# Fitting a nanobody to a Streptomyces primase/polymerase domain

How does a binder grip a set of exposed strands where greasy and aromatic side chains lie among polar and charged ones? It has to cover the nonpolar surface while giving partners to the polar groups it cuts off from water. That is the problem posed by this site on a Streptomyces protein containing a bifunctional DNA primase/polymerase N-terminal domain.

Target sequence: MNTESDRANLGWVPASGHQLRMAGVHFDAVRVDGETGRDLADLMERLTGGRPGPVIAEANGRRSTYFLVPPGSTGHRPWPREAERLTGGPGRVSYVLVPALYGWTWPLSWRCVPTPDGHLVHALLLRNALAALLATVGRAAPGTVRPFGG

Starting nanobody: QVQLQESGGGLVQAGGSLRLSCTTSGFISSILLMSWFRQAPGEEREFVGEIGLSDGSTRYADSVKGRFTISRDNAKNTFYLQMNSLKTEDTAVYYCARLTLDNLRLDPSETSGPWGQGTQVTVSS

Here is the predicted structure of the unmutated complex.
Amino acid sequence: MNTESDRANLGWVPASGHQLRMAGVHFDAVRVDGETGRDLADLMERLTGGRPGPVIAEANGRRSTYFLVPPGSTGHRPWPREAERLTGGPGRVSYVLVPALYGWTWPLSWRCVPTPDGHLVHALLLRNALAALLATVGRAAPGTVRPFGG
Amino acid sequence: QVQLQESGGGLVQAGGSLRLSCTTSGFISSILLMSWFRQAPGEEREFVGEIGLSDGSTRYADSVKGRFTISRDNAKNTFYLQMNSLKTEDTAVYYCARLTLDNLRLDPSETSGPWGQGTQVTVSS
């Protein structure tokens, strides 16, 4: 009776609405606000051939993008200040609000859905992609030029 | 600007009970979770327990499980910590904190976190 869909319902993805999950258990997260976060998600999709790992988008507030990474995977390199690390461990309690795969989940939705194999966003790739994105923005001198062709 | 106000602390004998209150100003609909932490003299703030607003679920630190209960008043912006069978090691300043999408970290080492002023609980033997 229950067939393929059981593999897509990881234990931490809620059946409906959205639920808080403590970082450091099944994943940590990297939160990047606003347009930078959305651009980072676009870049990660390109770099991974459409499979960056689970990415959550927030429609209101800081309009953040959340990249779900393996627990403990963000501590090996410094991160740009634009990245807020939501990690677990002694003396730290961080959370991620995780939406269900379907139904009404506002203000959250999956930008990139989790897959049955439990694949998470590659933390070092994400960090490097963010750094590259920020270097490009800094070089392009904000507020002056609208892009014309390539 | 949501403000937190803890109250209900005091001096109590070991074995006694006390109920702390946490009142939040502002829109309760923006709150994802309410949490209690405590800080004993010379120690770091430690987790006590939490209640999720979407599902009412609770979790407790092992040191207080079975003795402390978190609840909320569904009609008000008030959350409670019922503390029973109090021990001298429960002596601490108790803080409540709220979690919102704007602030998803409850880091005891951060002075700029979402903490109230705290309420002192002193358990005498």

Every structure and outcome here is computed, with no measured affinity behind it. Residues are numbered sequentially along each chain, without an antibody numbering scheme. Each trial edits the best design so far, called the parent, and is compared with it.

## Arg59→Tyr

The binder's Arg59, in CDR2, rests against target Met22. Can a tyrosine ring take its place?

The variant is predicted to bind much more weakly, so the starting design remains the parent. No reliable pose emerges to show new contacts. Perhaps a rigid ring cannot follow the path of arginine's long, flexible chain.

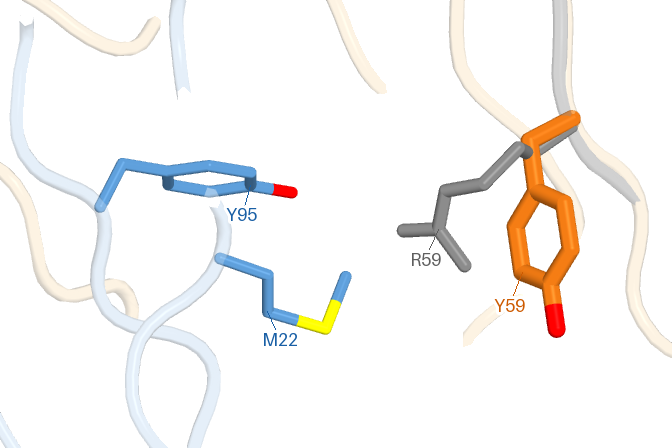
Arg59→Tyr is laid onto the parent's pose near target Met22 and Tyr95, with the old side chain gray, the new one orange and target residues blue. In every panel, a dashed line is a polar contact in that particular model; the discussion ignores those that don't recur across predictions.

## Glu50→Ala

Glu50, in the binder's CDR2, touches target Tyr95 and hydrogen-bonds to it. What happens when it is trimmed to alanine?

Computed binding goes down sharply, and Glu50 stays. The variant's placement is uncertain, but a methyl group cannot accept a hydrogen bond, which plausibly explains the loss.

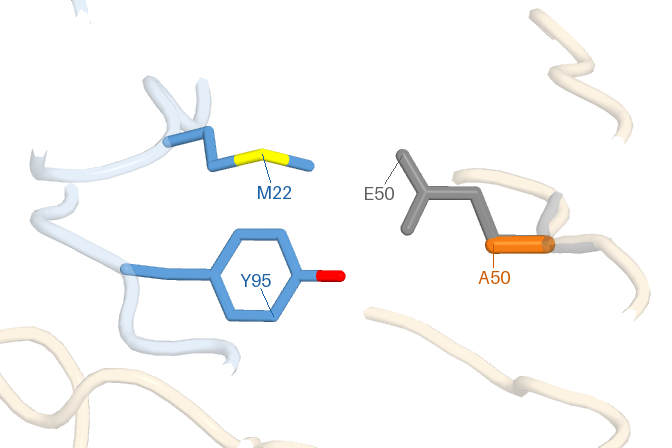
Glu50→Ala is overlaid on the parent's pose beside target Met22 and Tyr95.

## Leu33→Tyr

The binder's CDR1 sets Leu33 against target Leu20 and Tyr95. How does tyrosine fare there?

The edit is predicted to be very harmful and is dropped. With no dependable model of the complex, one can only infer that the ring or its hydroxyl fits this nonpolar contact poorly.

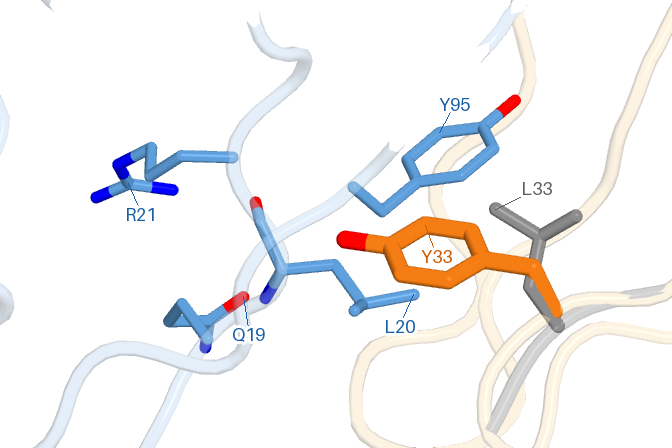
Leu33→Tyr is placed on the parent's pose near target Gln19, Leu20 and Tyr95.

## Leu104→Met

In the binder's CDR3, Leu104 contacts target Tyr66 and Leu86, while its backbone hydrogen-bonds to that of target Tyr95. Is methionine interchangeable with it?

Computed binding goes far down, so leucine is retained. The new contacts are unresolved. Both side chains are hydrophobic, but branched leucine may steady the backbone pairing better than flexible methionine.

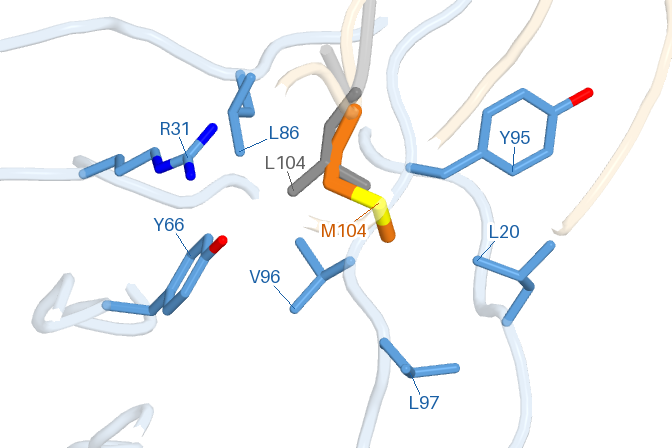
Leu104→Met appears among target residues including Tyr66, Leu86 and Tyr95.

## Leu101→Tyr

The binder's Leu101, also in CDR3, lies against target Glu58 and Leu97, and its backbone hydrogen-bonds to target Arg31. What does tyrosine do here?

This variant is predicted to bind far more weakly and is set aside. It finds no convincing position on the target, possibly because the larger side chain displaces the loop.

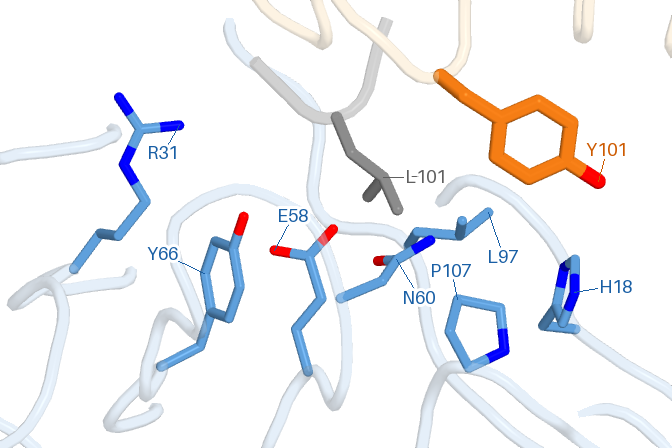
Leu101→Tyr is shown with target neighbors including Arg31, Glu58 and Leu97.

## Leu99→Val

Near the start of the binder's CDR3, Leu99 touches target Leu20 and Tyr95. What follows from shortening it to valine?

The edit is predicted to be strongly harmful, leaving the parent unchanged. No trustworthy pose is available, but valine has one carbon fewer and may fall short of the hydrophobic patch.

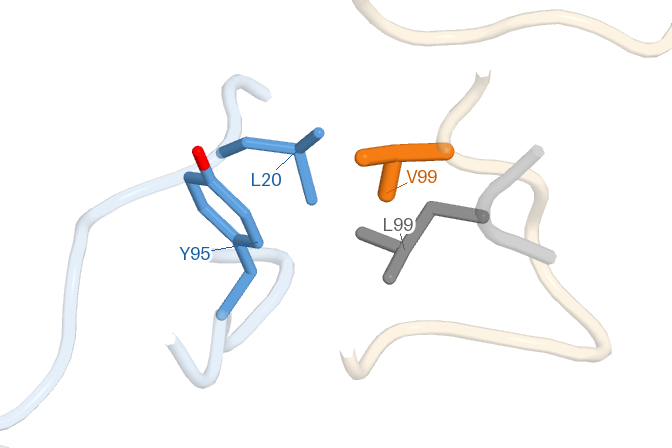
Leu99→Val is seen beside target Leu20 and Tyr95.

## Leu101→Arg

The binder's Leu101 touches acidic Glu58 as well as Leu97 on the target. Does a positive arginine suit the position?

Computed binding goes down, and the parent keeps leucine. The pose is too uncertain to establish any salt bridge. Together with the tyrosine result, this suggests that the starting loop prefers a compact, nonpolar residue here.

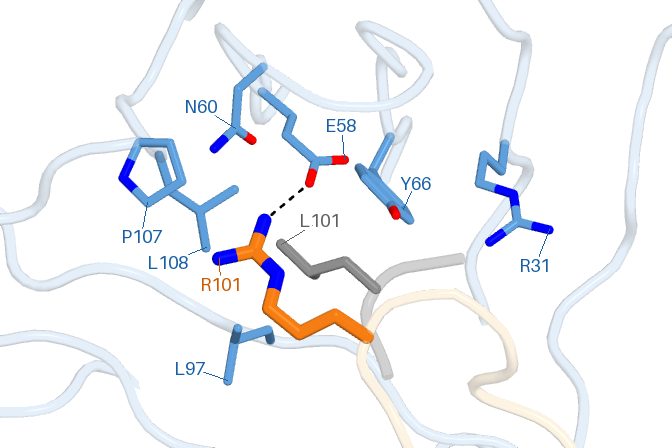
Leu101→Arg is drawn near target Arg31, Glu58 and Leu97.

## Pro108→Gln

Pro108, in the binder's CDR3, sits against Gly91 in a target loop. How does the design respond to glutamine?

It is predicted to bind much more weakly, so proline stays. Where glutamine would lie is unclear. Proline restricts its own backbone, and removing it may loosen the stretch of CDR3 that pairs with the target's strand.

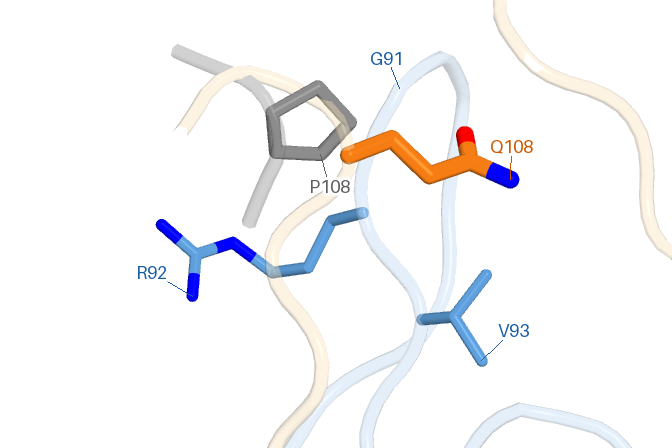
Pro108→Gln is shown next to target Gly91, Arg92 and Val93.

## Asp102→Gln

The binder's Asp102, in CDR3, makes a backbone hydrogen bond to target Arg62, but also lies near the like charge of target Glu58. What is the effect of a neutral glutamine?

Computed binding goes down steeply, and the edit is discarded. The variant has no reliable pose, and relief of charge repulsion would point the other way. Aspartate may help shape the loop, though the contacts do not settle the matter.

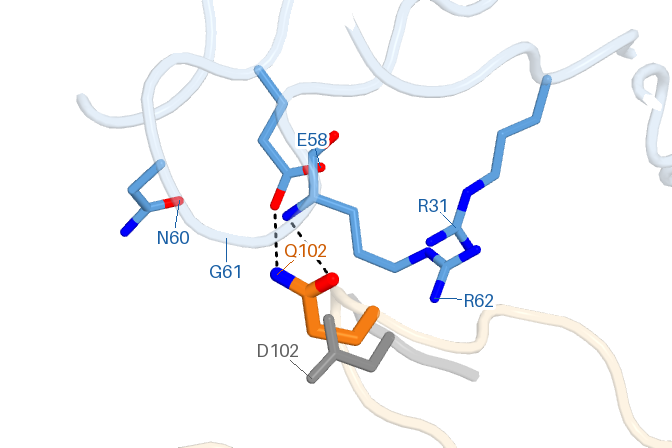
Asp102→Gln appears with target Arg31, Glu58 and Arg62.

## Leu99→Lys

The binder's Leu99 meets target Leu20 and Tyr95 with a branched hydrocarbon. Can the longer, charged lysine serve there?

Lysine is predicted to be very harmful and is not kept. Its contacts cannot be assigned, but burying a charged tip against these uncharged residues is a likely cost.

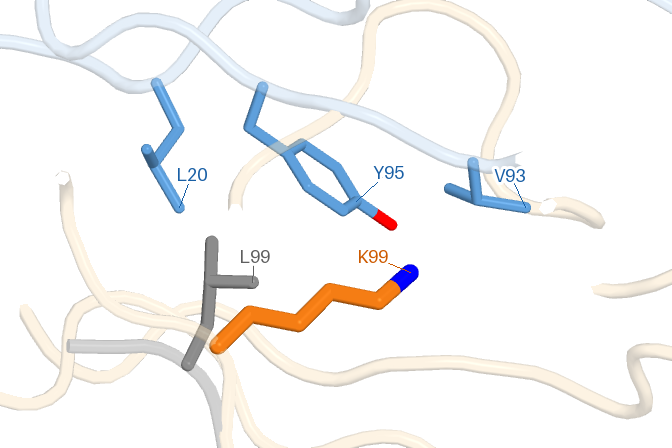
Leu99→Lys is laid onto the parent's pose near target Leu20, Val93 and Tyr95.

## Asp107→Glu

Asp107, in the binder's CDR3, has no consistent contact with the target. Does lengthening it by one carbon matter?

The variant is predicted to bind far more weakly and cannot be placed with confidence, so aspartate remains. The interface contacts do not explain this result; an effect on the loop's own shape is one possibility.

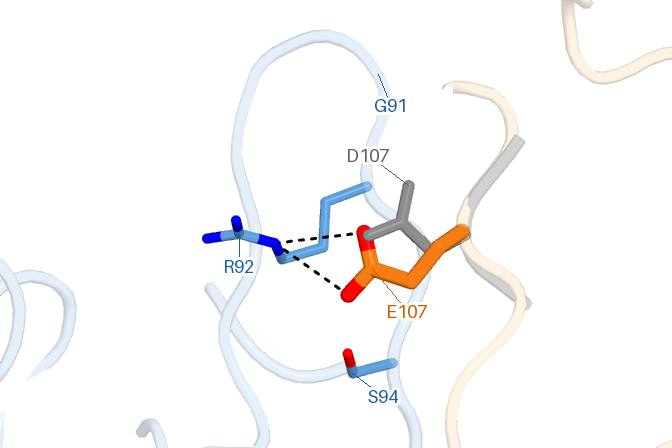
Asp107→Glu is drawn with target Gly91, Arg92 and Ser94.

## Leu99→Trp

What happens when the binder's Leu99, resting on target Leu20 and Tyr95, becomes tryptophan?

This variant is predicted to bind more tightly and becomes the parent. Trp99 touches both of those residues and reaches target Val93 too. Its broad, uncharged rings probably cover the patch more fully than leucine, valine or lysine can.

The pose also shifts. Binder Phe47 now meets target Met22, and binder Ser54 hydrogen-bonds to target Gln19. Binder Glu50 loses its packing against target Tyr95, while binder Leu101 gives up its contacts with target Arg31 and Glu58. The gain may therefore reflect the whole rearrangement.

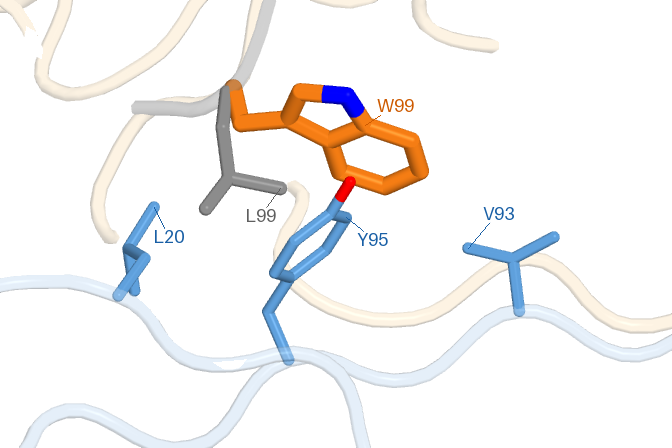
Leu99→Trp is shown by target Leu20, Val93 and Tyr95, with the old binder laid onto the new pose.

## Arg59→His

In the parent carrying Trp99, binder Arg59 only grazes target Met22 and Val25. Can histidine stand in for it?

Computed binding goes far down, and arginine is retained. No clear pose results, and such light contacts hardly explain so large a loss. With tyrosine also disfavored, arginine's reach or charge may be what matters.

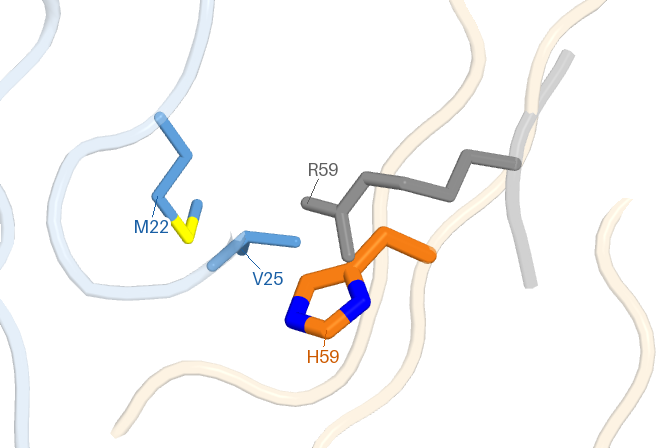
Arg59→His appears beside target Met22 and Val25.

## Trp99→Tyr

The binder's Trp99 spans target Leu20, Val93 and Tyr95. How does another aromatic residue, tyrosine, compare?

The edit is predicted to be strongly harmful, so Trp99 carries forward. Tyrosine's contacts are undetermined. Aromatic character alone seems insufficient, and the position may need tryptophan's wider surface.

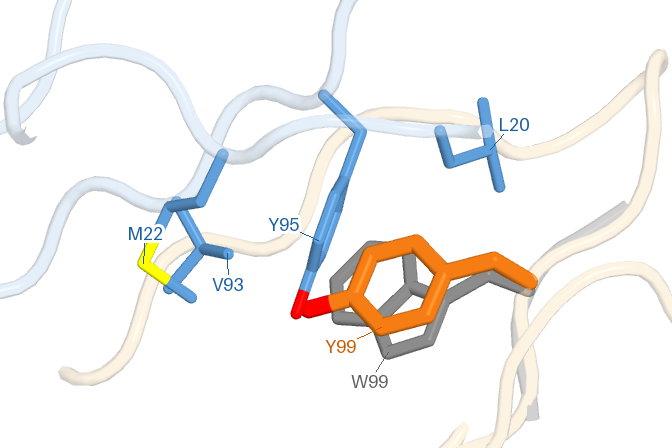
Trp99→Tyr is overlaid on the parent's pose among target Leu20, Met22, Val93 and Tyr95.

## Gly52→Thr

Gly52, in the binder's CDR2, just brushes target Gln19. What comes of giving it a threonine side chain?

Computed binding goes up sharply, and the edit is kept. Thr52 sits against target Gln19, probably filling space that glycine leaves empty. It may also stiffen CDR2, since threonine allows fewer backbone shapes.

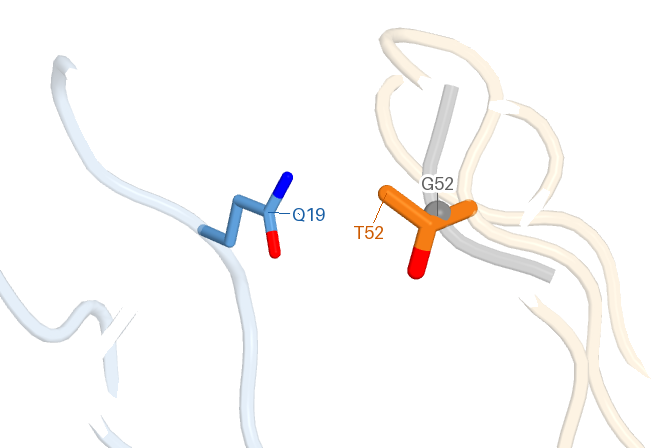
Gly52→Thr is drawn next to target Gln19.

## The resulting design

The best design combines Leu99→Trp with Gly52→Thr. It is predicted to bind far more tightly than the starting nanobody, and its interface is modelled with confidence.

Final nanobody: QVQLQESGGGLVQAGGSLRLSCTTSGFISSILLMSWFRQAPGEEREFVGEITLSDGSTRYADSVKGRFTISRDNAKNTFYLQMNSLKTEDTAVYYCARWTLDNLRLDPSETSGPWGQGTQVTVSS

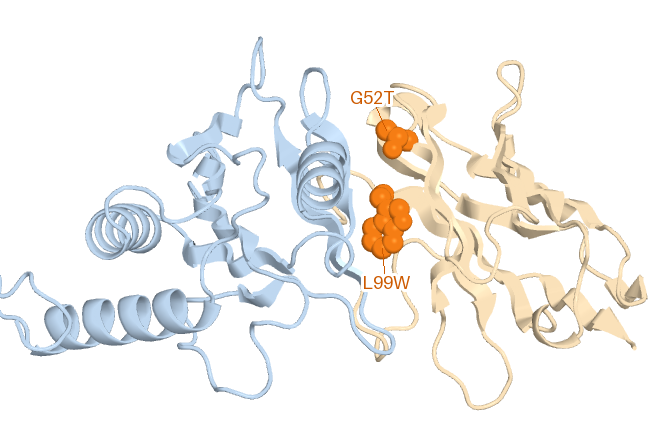
The final complex shows the target in pale blue and the binder in pale orange, with binder Thr52 and Trp99 as orange spheres.

## What does this target want from a binder?

The predictions favor hydrophobic cover over target Leu20, Val93 and Tyr95. In the final binder, Leu32, Leu33 and Leu104 meet the first, Phe37 and Trp99 the second, and Leu33 and Trp99 the third. The backbones of binder Leu104 and Leu106 pair with target Tyr95 and Val93, while binder Pro108 rests on target Gly91.

Around that core, the models favor well-placed polar partners. Binder Glu50 hydrogen-bonds to target Tyr95, and binder Arg105 forms a salt bridge with target Glu84, despite lying near target Arg92. Target Gln19 takes packing from binder Thr52 and hydrogen bonds from binder Ser54 and Asp55. Target Met22 is covered by binder Phe47 and Arg59.

The predictions disfavor valine, lysine or tyrosine at binder position 99, tyrosine at 33, alanine at 50, and either ring tried at 59. They also argue for care throughout CDR3, where even Leu104→Met and Asp107→Glu are computed to cost the starting design heavily.